Tuning a nanobody against a DUF3553 domain-containing protein

The chemical problem at this site is how to cover greasy side chains without stranding the charges beside them. The target is a DUF3553 domain-containing protein from Crateriforma, and the patch is mostly beta strand, with valines lying among arginines and glutamates. Burying valine is favorable, while taking water away from a charge is costly unless a polar partner steps in.

Target sequence: MNSHVAPRHFSVGDRLVDPERPKWGTGVVVRDSSAARSPTVGQRLDVEWEHRGLTTVLTATRNLKPLDA

Starting nanobody (VHH): QVQLQESGGGLVQPGGSLRLSCAASGFSSLIESMGWFRQAPGKEREFVAASSRSGTSTNYADSVKGRFTISTDNAKNTVYLQMNSLNSGDTAVYYCAASFFLVRRPPSPSGWKYWGQGTQVTVSS

Backbone model:
């Protein structure tokens, strides 16, 4: 699928960072609580952060990046 | 979301051995660190041992080195604590702990998000 404006998609178990919140450390997606589907709208994710705890984030409003090893 | 259940505690004579188990359920495949703490009455919770999921990084409190061994079974999302040469100073409630992340300071409780309810170990005098 080729979408230049769609938010990046993540799955449960993916590890990621929020570059605007570097002090939160690495996050792991523990739940996708998105309503019924459109991949181009973005996701509602529950993310457990190394240094912050659990938060809910909207991928449409956050520039989340996959964690590279 | 992660639930931890300890087992294997009990009453043992000095010099004896016990093997504790801790089974993880829920999102247990996301666990990267597992460990053991203990708490005797009137004392603060004390670090015992920790292991990474791979088993390649382990850490032990000085008071248990050479006597206790932590091991993991990733297929069962289970961590074990083999306790040998027990003495009265080992009497405590033993707690399993886990994190989705590699714990940088294993002796610090603050790095461990998930905790079990504990299992009692009593070394009779």

Every structure and every effect of a replacement here is computed, not measured. Numbering runs sequentially along each chain and follows no antibody scheme.

The starting nanobody is the current lead until something beats it, and each design is built on the lead of the moment. Its L30 (CDR1) and F100 (CDR3) make backbone hydrogen bonds to target R15 and rest against target V28. Binder F101 lies alongside, and binder K113 forms a salt bridge with target E48.

For the E32Q variant, the interface is predicted to bind about as well as before. In CDR1, E32 only grazes target R15, whereas Q32 settles against it. Closer packing may offset the lost charge attraction, and the replacement is not kept.

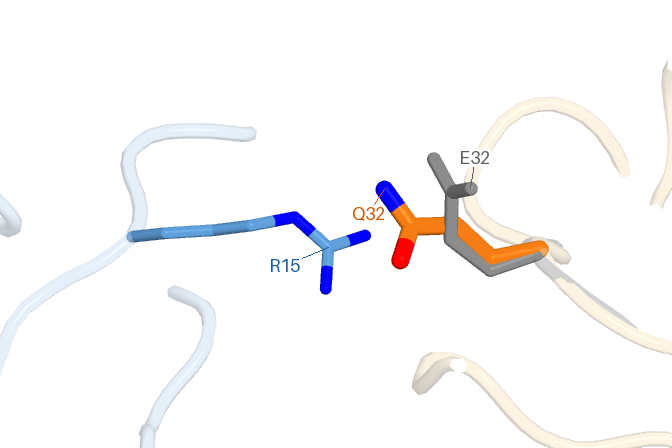
E32Q beside target R15, with the old side chain gray, the new one orange and target residues blue. In every panel, a dashed line is a polar contact in that particular model; the text follows the consensus of the predictions, so the two can differ.

The binder with F101R is a weaker predicted hit than the current lead. F101 spreads across target T26, V28, E48, W49 and E50. Arginine might seem suited to those glutamates, but the variant has no reliable modelled pose, which suggests that the ring's packing matters more.

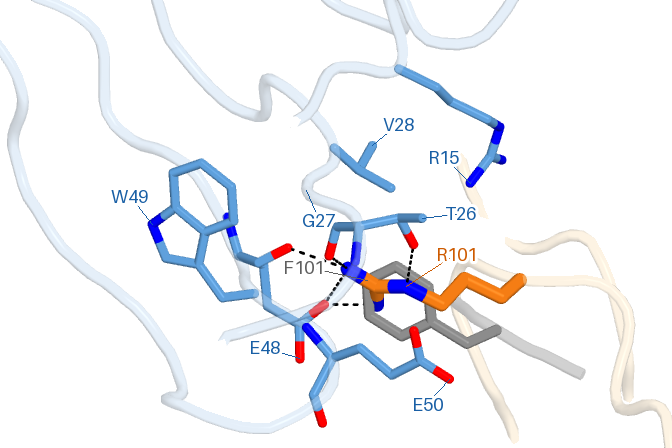
F101R near target T26, V28, E48, W49 and E50.

With F27M/F101N on the binder, predicted affinity decreases. F27 in CDR1 only skims target V12 and V30, so the small, polar asparagine in place of F101 is the likelier cause. The replacements come together, though, and the complex is too uncertain to assign blame.

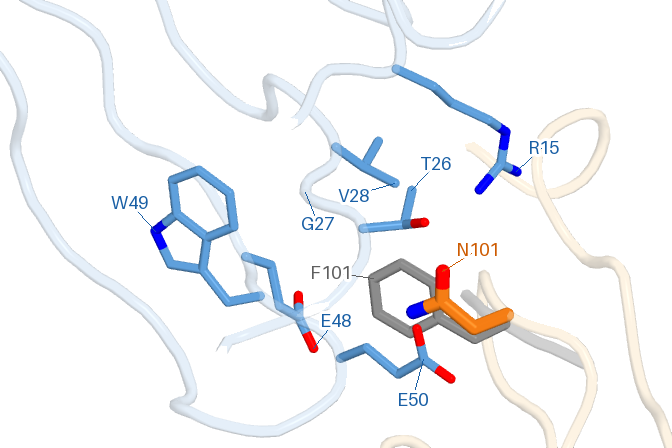
F101N near target T26, V28, E48, W49 and E50.

The predicted outcome of F101Y/R104N for engagement of the target is a large loss. Tyrosine adds a hydroxyl to the well-packed ring, while asparagine removes a CDR3 positive charge at the fringe of target E50 and H51. Either could hurt, and no trustworthy pose emerges to tell them apart.

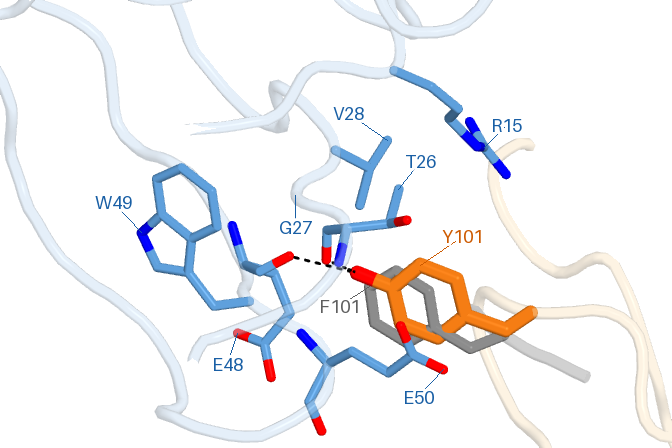
F101Y near target T26, V28, E48, W49 and E50.

For the F27Y variant, computed binding is essentially unchanged. Unlike the loosely placed phenylalanine, Y27 leans on target V30 and hydrogen bonds to its backbone. A bond at the rim may merely replace one to water, and the lead keeps F27.

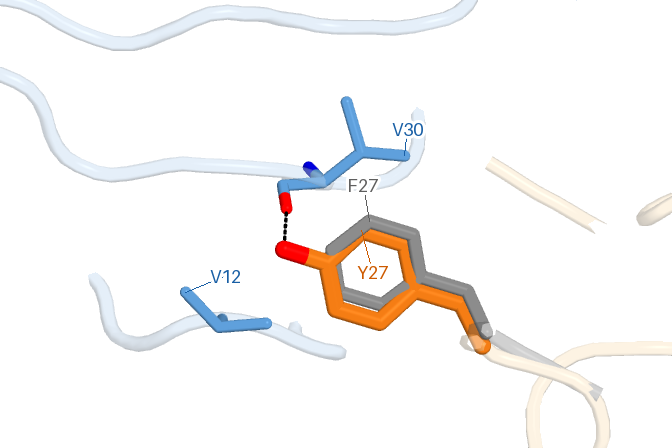
F27Y beside target V12 and V30.

The binder with F101D/R104T is a far weaker predicted hit and cannot be placed on the target with confidence. Aspartate puts a negative charge where the ring meets target E48 and E50, and threonine removes a nearby positive one. Lost packing and repulsion are both plausible.

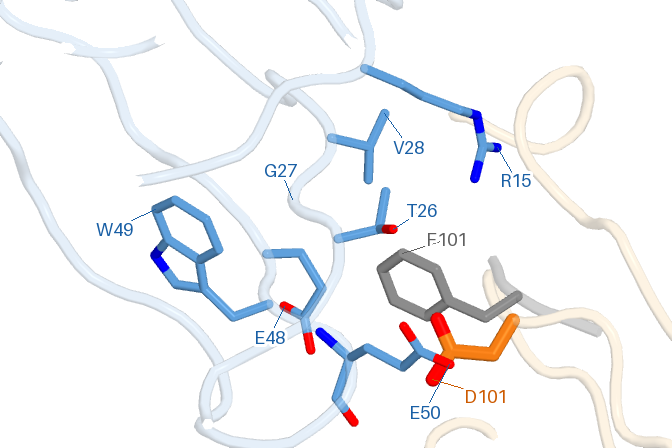
F101D, laid onto the earlier design's pose, near target T26, V28, E48 and E50.

With L30W/F100M, expected affinity falls relative to the current lead. Both original residues bond to target R15 through the backbone and cover V28, with F100 also reaching target V30 and E48. Tryptophan may be too bulky or methionine too flexible, but there is no dependable pose to check.

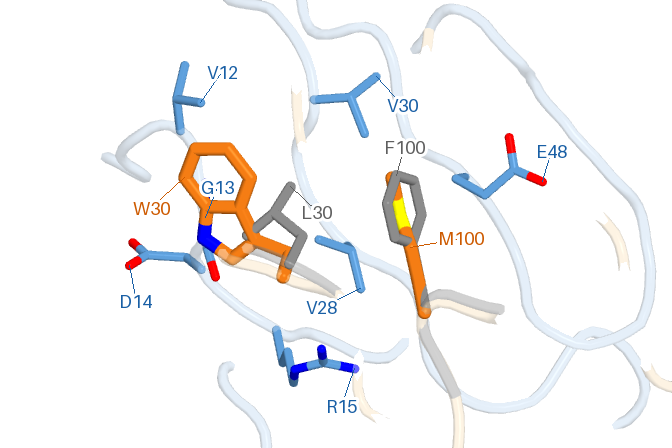
L30W/F100M near target R15, V28, V30 and E48.

F101M on its own brings a large predicted loss of engagement, again without a convincing pose. Methionine is hydrophobic, so greasiness alone seems insufficient here. The target surface from T26 and V28 across to E50 probably suits a flat, rigid ring.

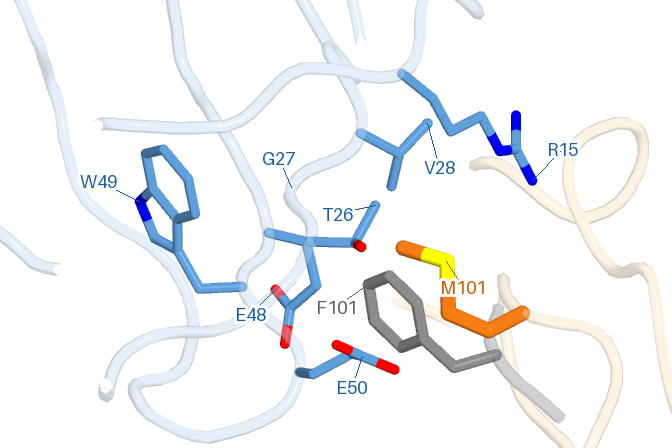
F101M near target T26, V28, E48, W49 and E50.

For the F101K variant, the interface is predicted to bind far worse, and its geometry is unresolved. As with arginine, a positive charge near target E48 and E50 apparently cannot pay for the broad contact that phenylalanine makes.

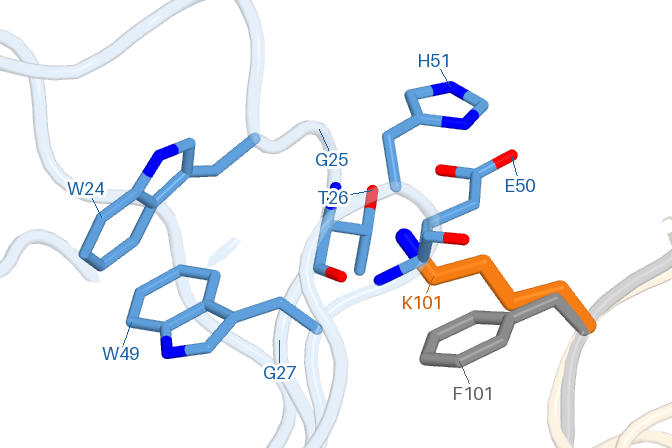
F101K, laid onto the earlier design's pose, near target T26, W49, E50 and H51.

The binder with Y114N is a comparable predicted hit to the current lead. Y114, at the end of CDR3, only brushes target E48, and asparagine makes no lasting contact. There seems little to lose in this pose, and the starting sequence remains the lead.

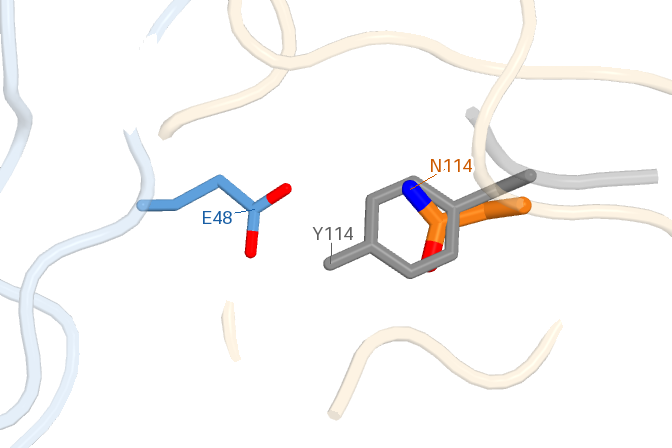
Y114N beside target E48.

With F27L/E32Q, predicted affinity increases, and this design becomes the current lead. L27 makes no consistent contact, but Q32 now hydrogen bonds to target R15 as well as lying against it. Binder L30 gains target V30, and F101 trades target E48 for G27. Since E32Q alone is neutral, the smaller residue at 27 seems to matter, by itself or together with Q32, perhaps by letting CDR1 resettle.

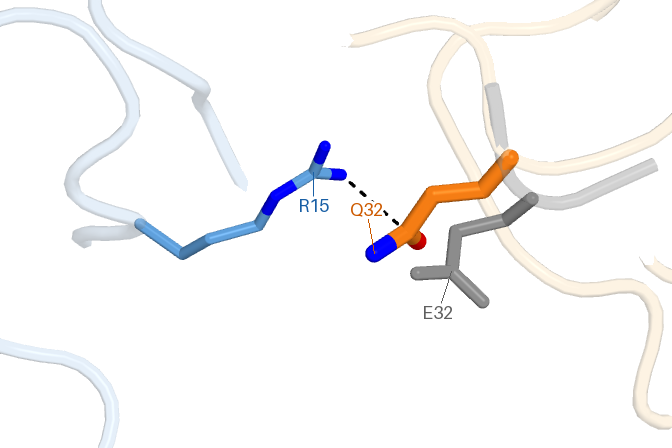
E32Q beside target R15.

The predicted outcome of L30F is a loss of engagement. Phenylalanine keeps leucine's backbone bond to target R15 and its contacts with G13 and V30, and even adds V12. However, binder Q32 loses its hydrogen bond to R15, so the larger ring may be nudging the loop out of place.

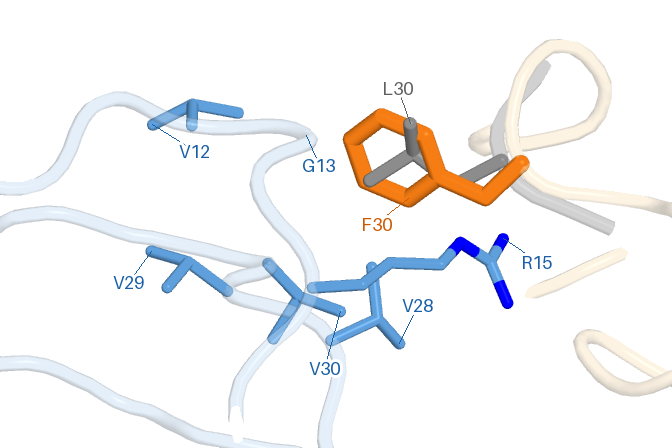
L30F near target V12, G13, R15 and V30.

For the G111R variant, the interface is predicted to bind better, and the replacement is carried forward. The contacts do not readily explain this. G111 in CDR3 hardly reaches target E50, and arginine finds no stable partner. Elsewhere, binder Q1 and L27 gain target V30 and F101 regains target E48, while binder L30 leaves V30 and both the Q32 hydrogen bond and the K113 salt bridge disappear. A changed loop shape or longer-range attraction to the target's glutamates might be responsible.

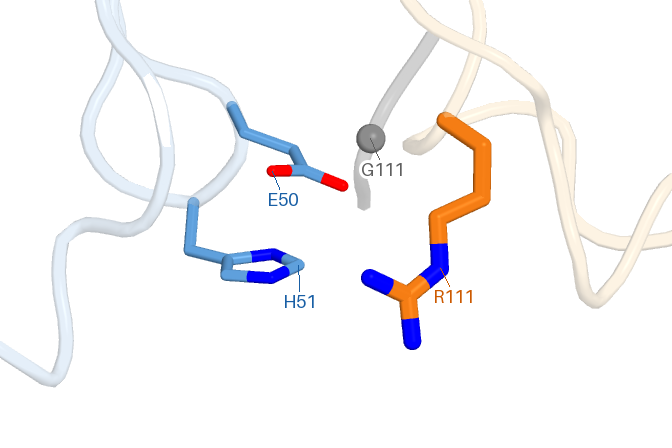
G111R near target E50 and H51.

The binder with L27F/F100L is a far weaker predicted hit than the current lead. Position 27 touches target V30 either way. L100 keeps the backbone bond to target R15 and the packing against V28 and E48, but no longer reaches V30, and binder Q1 loses V30 too. Uncovering that valine is a reasonable explanation, although the return of F27 may share the blame.

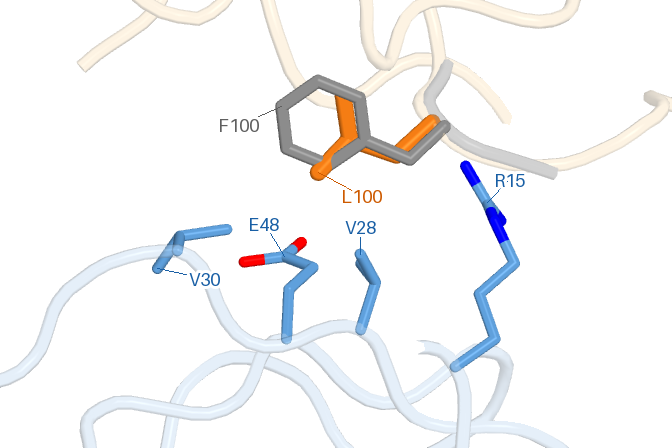
F100L near target R15, V28, V30 and E48.

With L27I, computed affinity decreases. Both isomers sit against target V30, so the contacts offer no explanation. Isoleucine branches closer to the backbone, which may fit this stretch of CDR1 less comfortably.

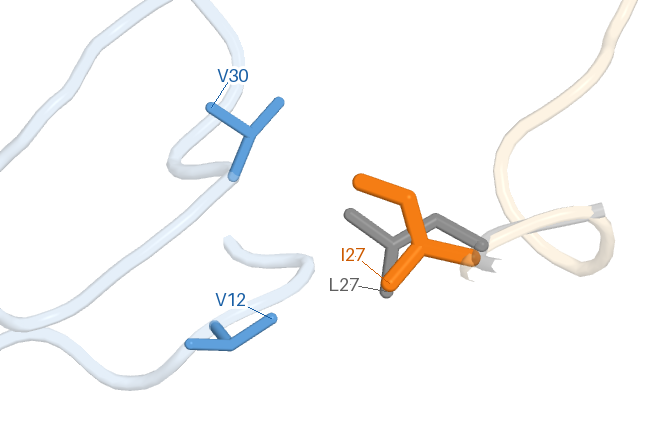
L27I beside target V12 and V30.

The modelled outcome of L30Q/Q32W is a loss of engagement. Q30 retains the contact with target G13 and the backbone bond to R15, W32 still lies against R15, and binder L27 gains target V12. With no contact lost, the cause is unclear, though polarity at 30 and bulk at 32 are both candidates.

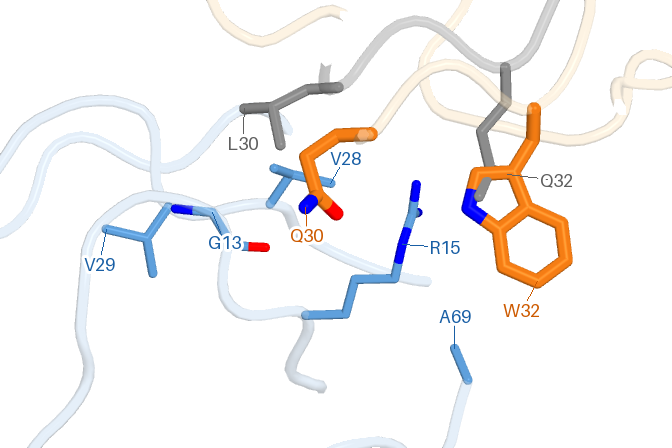
L30Q/Q32W near target G13, R15 and V28.

For the L30W/L102I variant, predicted binding is far worse, with no credible pose. L30 sits against target G13 and bonds to R15, whereas L102 in CDR3 scarcely meets target E50. Crowding by tryptophan would fit the earlier results at position 30, but L102I cannot be cleared.

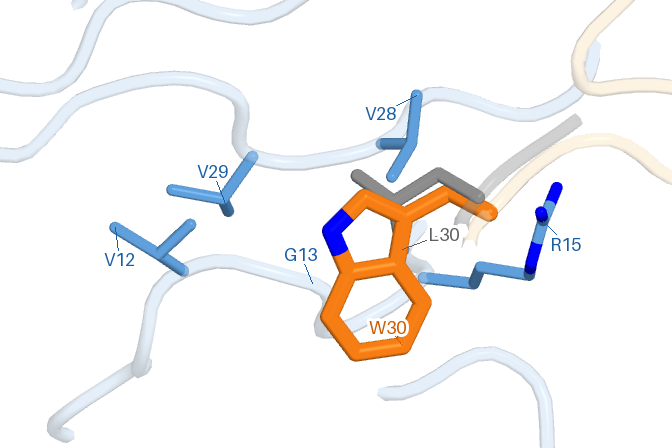
L30W near target V12, G13, R15 and V28.

The binder with M34W/K113R is a stronger predicted hit and becomes the current lead. Position 34 in CDR1 makes no sustained target contact before or after. R113 restores the salt bridge to target E48 that lysine has lost, although binder Q32 slips off target R15. Arginine's flat guanidinium group pairs well with a carboxylate, which could explain the gain, but W34 may also help by supporting the loops.

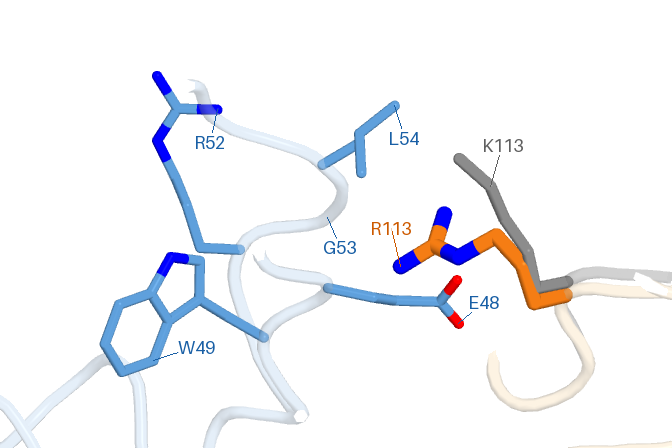
K113R near target E48, W49, R52 and L54.

That last design is the best overall. It carries F27L/E32Q/M34W/G111R/K113R and is predicted to bind far better than the start, with moderate confidence in the modelled interface.

Final sequence: QVQLQESGGGLVQPGGSLRLSCAASGLSSLIQSWGWFRQAPGKEREFVAASSRSGTSTNYADSVKGRFTISTDNAKNTVYLQMNSLNSGDTAVYYCAASFFLVRRPPSPSRWRYWGQGTQVTVSS

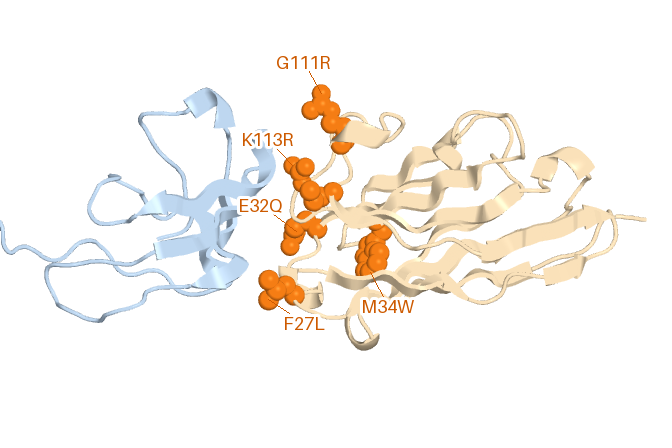
The final complex, with the target pale blue, the binder pale orange and side chains that differ from the start as orange spheres.

The predictions favor a pair of CDR3 phenylalanines at the heart of the interface. Binder F100 covers target V28, V30 and E48 while making a backbone bond to R15, and F101 spans target T26, V28 and E48 through E50. In CDR1 they favor leucine at 30, against target G13 and R15, and leucine at 27, which joins framework Q1 on target V30. Target E48 is met by a salt bridge from binder R113 and a hydrogen bond from Y114, though that tyrosine is dispensable in the starting design. Binder Q32, W34 and R111 belong to the favored combination without steady final contacts of their own.

The predictions argue against giving up F101, especially for a charged or flexible side chain, however inviting the neighboring glutamates look. Isoleucine at 27 and phenylalanine at 30 are also disfavored, as are the combinations that put tryptophan or glutamine at 30 or remove the ring at 100. Overall, they favor flat rings and leucines over the target's hydrophobic patch, with positive charge kept to its acidic edge.